Edits to a minibinder against a Dyella DUF2845 protein

The target is a DUF2845 domain-containing protein from unclassified Dyella.

Target sequence: MRRLVLMSVLALASVAAHAASTLRIGSQVLTVGESASRAIQLLGEPSFKEPIETRHGGYVGQRWQYQRENSQVTTLTVIGGKVTKIEELSN

Starting binder sequence: HDIEDVVARLLARLESAKTPEEASDELVDILLEIYDLREDLAAGGSSPEELARLRRLFERFIQRAYQTNEEVLKRLRAQSQ

Modelled complex:
């Protein structure tokens, strides 16, 4: 069973998520491949963190959720200390 | 070796991405598969030295995945200009 099944279920379950290679924060930009430290510098600590595990339960990384203005939610996938995916949820 | 072939096939999926969205999805999947593979190999009862070598090897595979993704995104941006 691959971890893709969990991510697919999340995408089907709620809202249109838009994966992007960049996220604009004011005049600055966060890009996929940048360090997790850079993400914290630009966005601060996430409001919620969820671990990402291998199918054997080994830790791989985290998903970080940020409550943005106007009920927008940004989810960062962080693997190997780097931002791997940026998802914008429109509510 | 079989390990190199597996990783090469994984990275080929990333190189086939048609949009930045596909590239991001594939990168996540590929990294999870690489971590699964490392975990499977580590479970074989290896010595501390063998485990350290395995971790260093897989750090290189992970680095290749991010480098490949950067190249893919650059190509896709150029195509959209």
């Amino acid at each position: 069973m691959r971890r893709l099944v969990l991510m697919s279920v999340l995408a089907l379950a709620s809202v249109a998520a838009h994966a992007a290679s960049t996220l604009r924060i004011g005049s600055q930009v966060l890009t996929v491949g940048e360090s997790a430290s850079r993400a914290i510098q630009l966005l601060g600590e996430p409001s919620f963190k969820e671990p990402i595990e291998t199918r054997h339960g080994g830790y791989v990384g985290q998903r970080w959720q940020y409550q943005r203005e106007n009920s927008q939610v940004t989810t960062l996938t962080v693997i190997g200390g780097k931002v791997t995916k940026i998802e914008e949820l429109s509510n | 070796h079989d390990i190199e072939d597996v990783v090469a096939r994984l990275l080929a999926r990333l190189e086939s991405a048609k949009t930045p969205e596909e590239a991001s999805d594939e990168l996540v999947d590929i990294l999870l598969e690489i971590y699964d593979l490392r975990e499977d190999l580590a479970a074989g009862g290896s010595s501390p030295e063998e485990l350290a070598r395995l971790r260093r090897l897989f750090e290189r595979f992970i680095q290749r995945a991010y480098q490949t993704n950067e190249e893919v995104l650059k190509r896709l941006r150029a195509q959209s200009q």

All structures and binding effects described here are predicted by computation, and none has been measured.

The first edit is P20I, in the binder's second helix, where the proline only grazes target S21. The variant is expected to be a much stronger binder than the starting design. I20 rests against target loop residues A20 and S21, and binder D36 gains a salt bridge to target R55. The branched side chain probably fills the space beside this loop better than the compact proline ring. P20I becomes the parent.

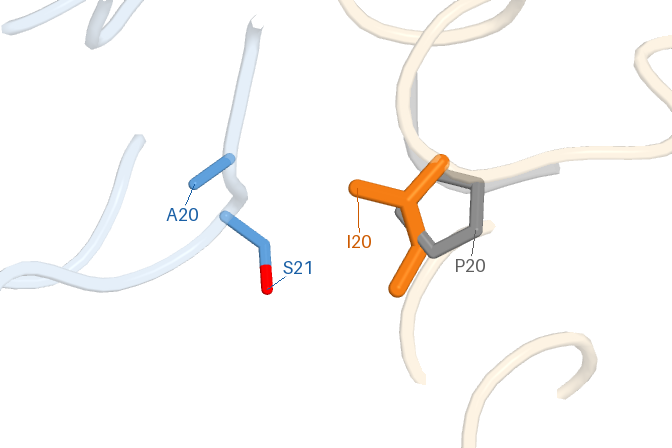
P20I beside target A20 and S21, with the old side chain in gray, the new one in orange and target residues in blue. In every panel, a dashed line is a polar contact in that particular model; a bond that most other predictions lack is treated as absent in the text.

Y66R replaces a tyrosine in the third helix that lies against target G33 and K82 and hydrogen-bonds to target T84 and the I79 backbone. The variant ranks worse than the parent. Arginine keeps those hydrogen bonds and the K82 contact but leaves G33, while binder V28 moves from target T84 to T77. Placing a positive charge beside K82 is a likely cost.

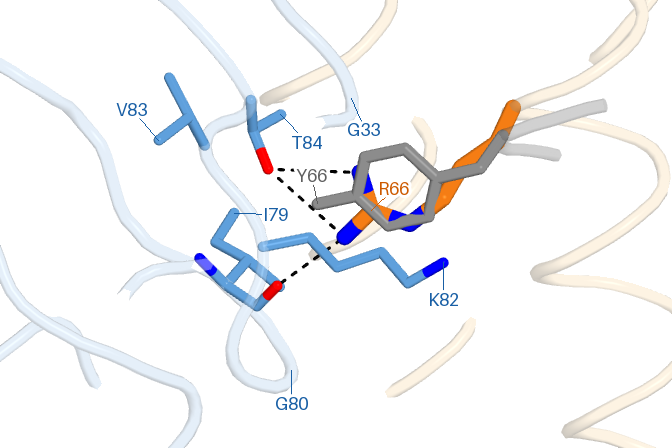
Y66R with target G33, I79, G80, K82, V83 and T84.

Y66S puts a small, neutral residue in place of the same tyrosine, with its contacts to target G33, I79, K82 and T84. The score is about level with the parent's, and Y66 stays. Serine only brushes K82, and the binder shifts: its E21 gains contacts with target A20 and S21, while its I20, Y35 and L73 each lose some packing. The new arrangement may compensate for the missing ring.

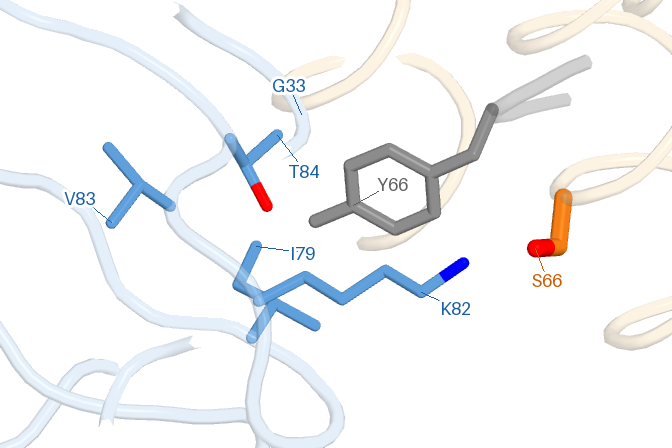
Y66S with target G33, I79, K82, V83 and T84.

In the second helix, binder Y35 covers the target's strand residues V60 and I79. With Y35L, the design is expected to be a weaker binder. Leucine reaches V60 but not I79, and binder L32 loses its own contact with V60. Although hydrophobic, leucine seems too short to span this patch as the ring does.

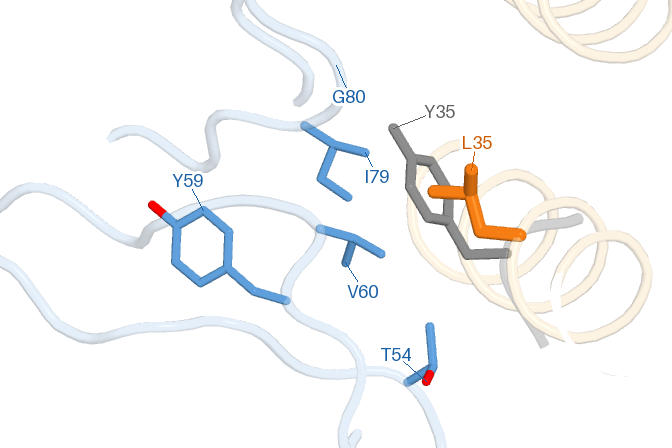
Y35L with target T54, Y59, V60, I79 and G80.

D36R reverses the charge of an aspartate that sits against target R55, forming a salt bridge with its side chain and a hydrogen bond with its backbone. This variant is far inferior by the score. R36 lies against target T54 instead, and the salt bridge from binder D40 to R55 also disappears. An arginine facing another arginine probably turns attraction into repulsion and unsettles the neighboring acid.

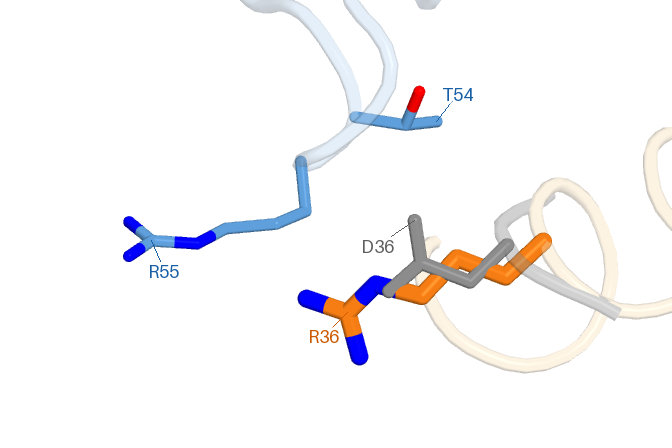
D36R with target T54 and R55.

Binder D25, in the second helix, forms a salt bridge with K85 on a target strand. Changing it to tyrosine, D25Y, gives a variant that ranks worse. The ring lies along K85 and hydrogen-bonds to target E87, while binder L32 loses touch with target V60. The new contacts apparently do not repay the loss of the charge pair.

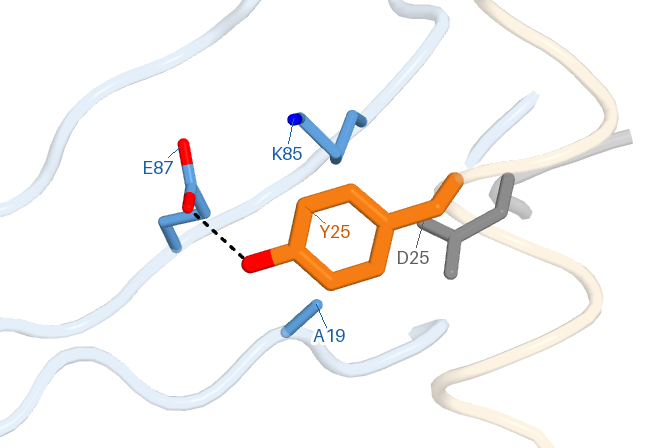
D25Y with target A19, K85 and E87.

S24D alters the adjacent serine, which also rests against target K85. The variant is expected to be a much weaker binder. D24 touches K85 without forming a salt bridge, and binder I20 and L73 both come away from the target's A20–S21 loop. A nearby lysine does not guarantee that an acid will fit, and this spot may be too confined for a larger, charged group.

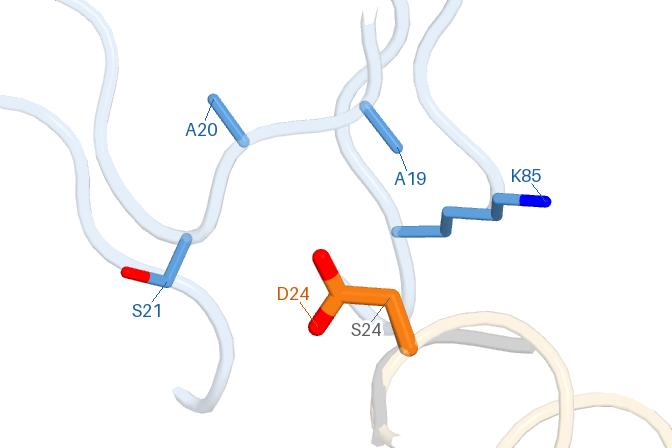
S24D with target A19, A20, S21 and K85.

L31A shortens a second-helix leucine that contacts target I79. By the score, the result is inferior to the parent. Alanine still touches I79, but the surrounding contacts rearrange: binder L32 moves from target V60 to I79, and binder I20 loses target A20 and S21. The smaller side chain likely leaves this hydrophobic part of the interface underfilled.

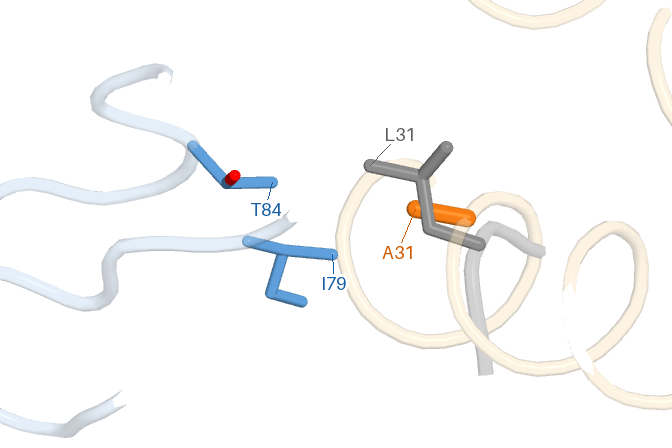
L31A with target I79 and T84.

L73F enlarges a third-helix leucine that leans on target S21. The variant ranks better. Phenylalanine keeps S21 and also reaches target V32, and this added nonpolar contact is a plausible source of the gain. Elsewhere, binder E21 gains a hydrogen bond to the target A19 backbone, binder L31 settles on target T84, and binder L32 trades target V60 for I79. Binder I20 loses target S21, and binder Y66 loses its bond to the I79 backbone. P20I/L73F is now the parent.

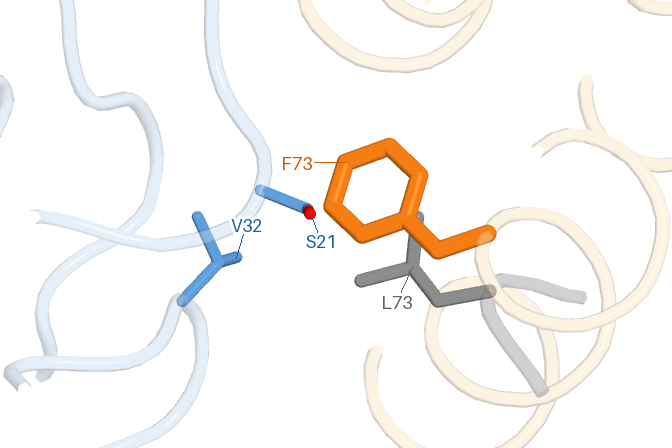
L73F with target S21 and V32.

A43E adds an acid in the second helix, where the alanine has no consistent contact with the target. Predicted binding is essentially unchanged, and the edit is not kept. E43 only skims target H56. It probably remains mostly in solvent at the rim of the interface.

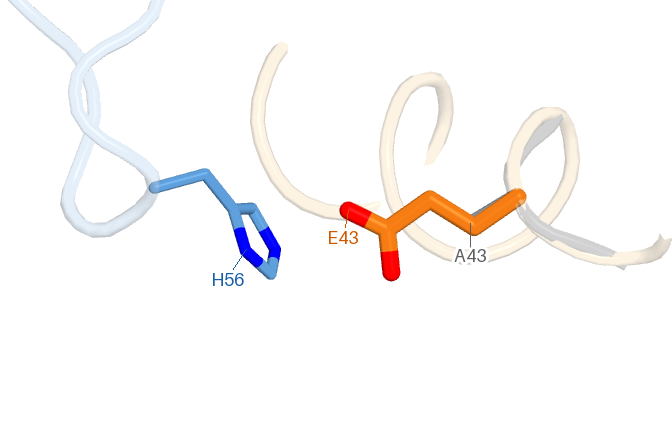
A43E with target H56.

R77E reverses the charge of a third-helix arginine that hydrogen-bonds to target S21. The variant ranks about the same, so the parent stands. Glutamate also hydrogen-bonds to S21. A serine can both donate and accept such bonds, which may be why either charge is tolerated.

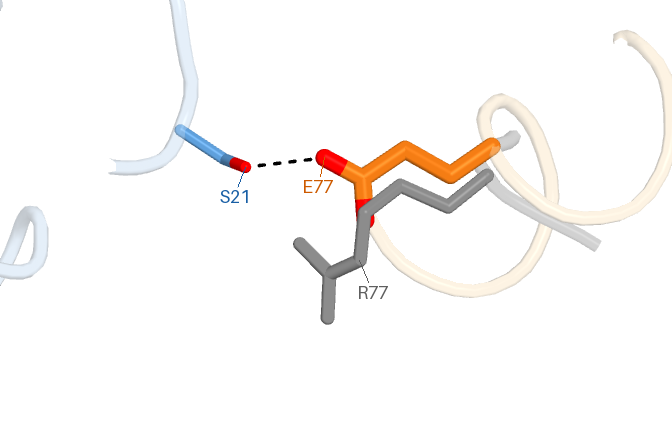
R77E with target S21.

F73Q exchanges the ring that contacts target S21 and V32 for a polar amide. The design is expected to be a weaker binder than the parent. Glutamine makes only faint contact with S21 and none with V32, which supports the idea that nonpolar bulk is useful here.

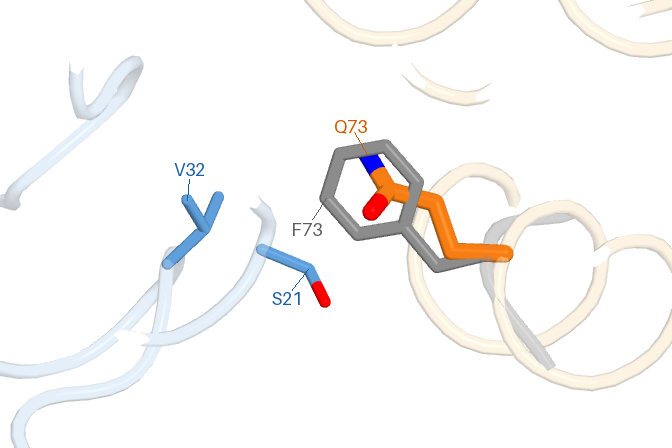
F73Q with target S21 and V32.

Binder E21, in the second helix, sits against target A19 and hydrogen-bonds to its backbone. E21K leaves the score roughly where it was and is not carried forward. Lysine keeps the A19 contact without the hydrogen bond, suggesting that neither this bond nor the sign of the charge matters much.

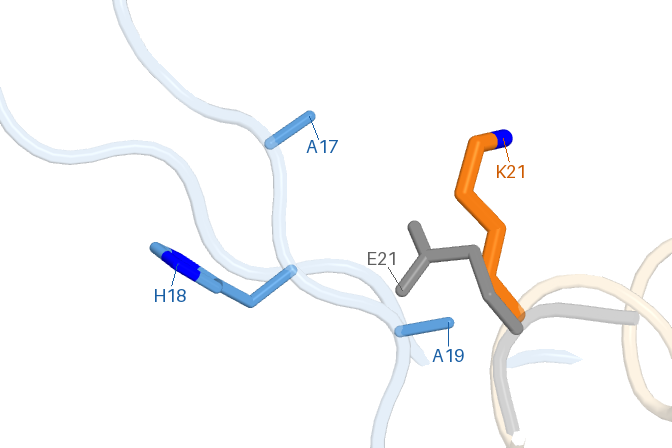
E21K with target A17, H18 and A19.

R77D puts a short acid in place of the binder arginine that hydrogen-bonds to target S21. Again the variant ranks alongside the parent, which is retained. Aspartate hardly reaches S21 and makes no hydrogen bond to it. Together with R77E, this implies that the bond contributes little.

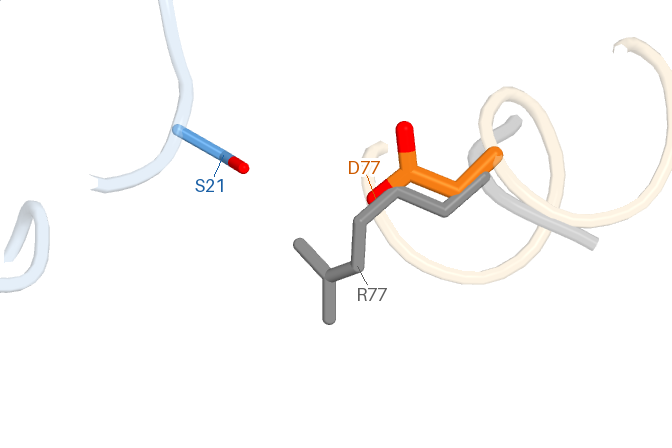
R77D with target S21.

L31Y introduces an aromatic ring where the current parent's leucine touches target T84. The variant ranks far worse. Tyrosine contacts both target I79 and T84, but binder L32 loses I79. The ring may crowd its neighbor away from the strand. Since alanine also ranks worse here, the position appears to suit a side chain of about leucine's size.

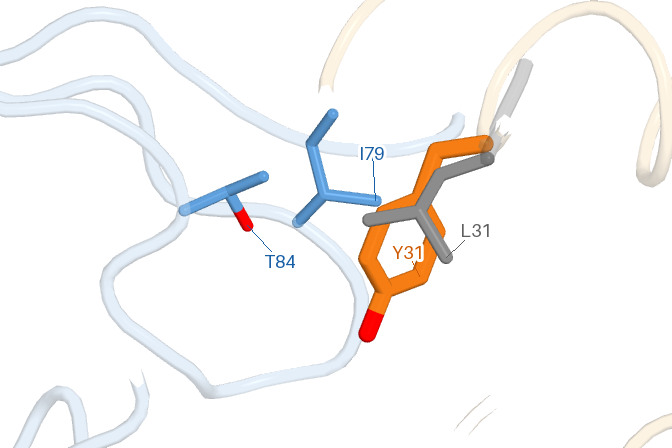
L31Y with target I79 and T84.

Y66K replaces the binder tyrosine, which in this parent lies against target G33 and K82 and hydrogen-bonds to target T84. The variant is expected to be a far weaker binder. It cannot be placed on the target reliably, so its contacts offer no explanation. Arginine and lysine both do poorly here while serine is tolerated, which points to repulsion from K82 more than to loss of the ring, although the lysine is tested in a different parent.

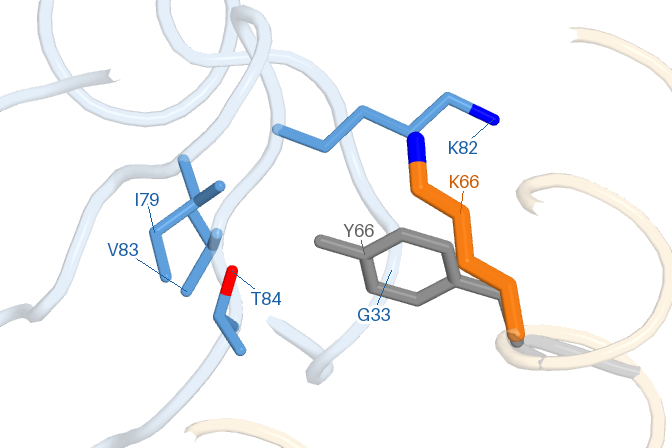
Y66K laid onto the parent's pose, with target G33, I79, K82, V83 and T84.

Binder L27, in the second helix, rests on the target's strand residue T84. The L27E variant is far inferior by the score. Glutamate still touches T84, but binder Y66 leaves target G33, binder L32 moves from target I79 back to V60, and binder E21 loses its bond to target A19. The likely penalty is a charge partly buried without a partner.

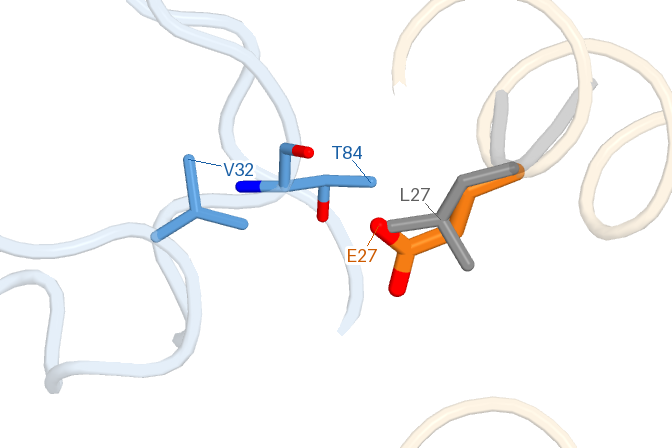
L27E with target V32 and T84.

F73N substitutes a short amide for the phenylalanine lying across target S21 and V32. It ranks worse than the parent. Asparagine misses V32 and scarcely meets S21, and the hydrogen bond from binder E21 to the target A19 backbone is lost. As with glutamine, a polar side chain seems unable to replace the ring's packing.

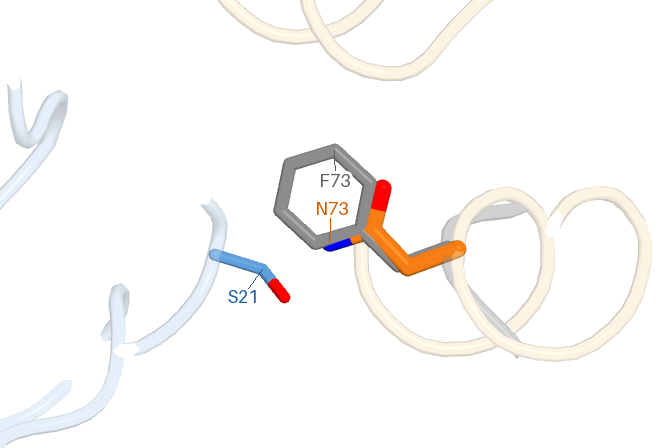
F73N near target S21, with the parent binder laid onto the variant's pose.

Y35F removes the hydroxyl from the binder tyrosine that covers target V60 and I79. No clear change in binding is predicted, and Y35 stays. Phenylalanine keeps both contacts, and binder Y66 regains its hydrogen bond to the target I79 backbone. Read alongside Y35L, this suggests that the ring does the work and the hydroxyl is dispensable.

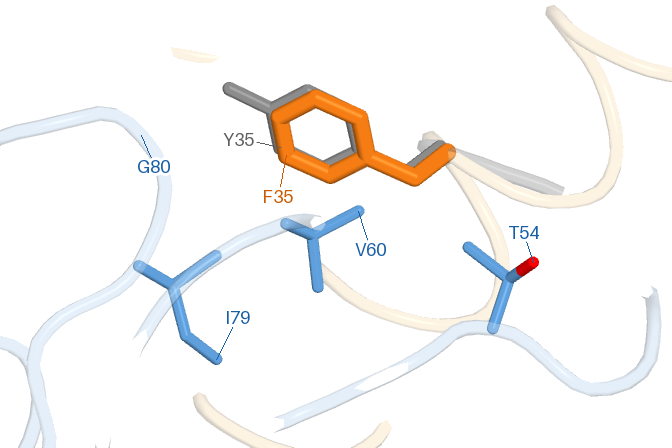
Y35F with target T54, V60, I79 and G80.

The best design overall is P20I/L73F. It ranks far better than the starting design, and its interface is predicted with confidence.

Final binder sequence: HDIEDVVARLLARLESAKTIEEASDELVDILLEIYDLREDLAAGGSSPEELARLRRLFERFIQRAYQTNEEVFKRLRAQSQ

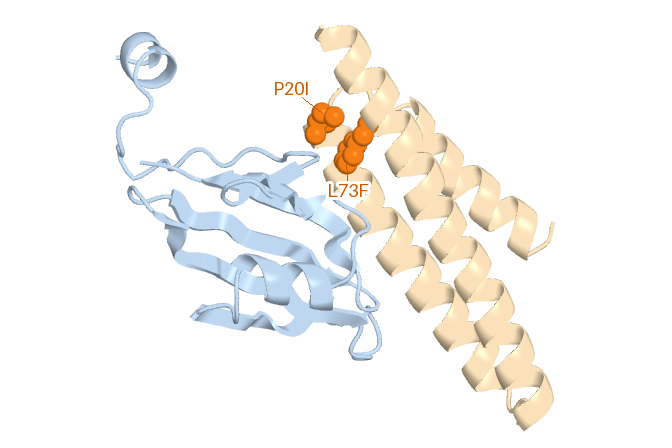
The whole final complex, with the target in pale blue, the binder in pale orange and the changed side chains, I20 and F73, as orange spheres.

The predictions favor a binder whose second helix lays hydrophobic side chains across target V60, I79 and T84. In this design they are L27, V28, L31, L32 and Y35, though V28 and L32 are never edited. Position 27 does better with leucine than with an acid, position 31 with leucine than with alanine or tyrosine, and position 35 with an aromatic ring. The improvements come at the target's loops, from isoleucine at binder position 20 against target A20 and phenylalanine at binder position 73 against target S21 and V32.

Around this core, the predictions favor acids at binder positions 25 and 36, facing target K85 and R55, and a small, neutral serine at 24. Binder position 66, beside target K82, accepts tyrosine or serine, while positions 21, 43 and 77 tolerate the charged replacements tried. The changes to avoid are positive charge at binder 36 or 66, negative charge at 24 or 27, loss of the acid at 25, and polar amides at 73.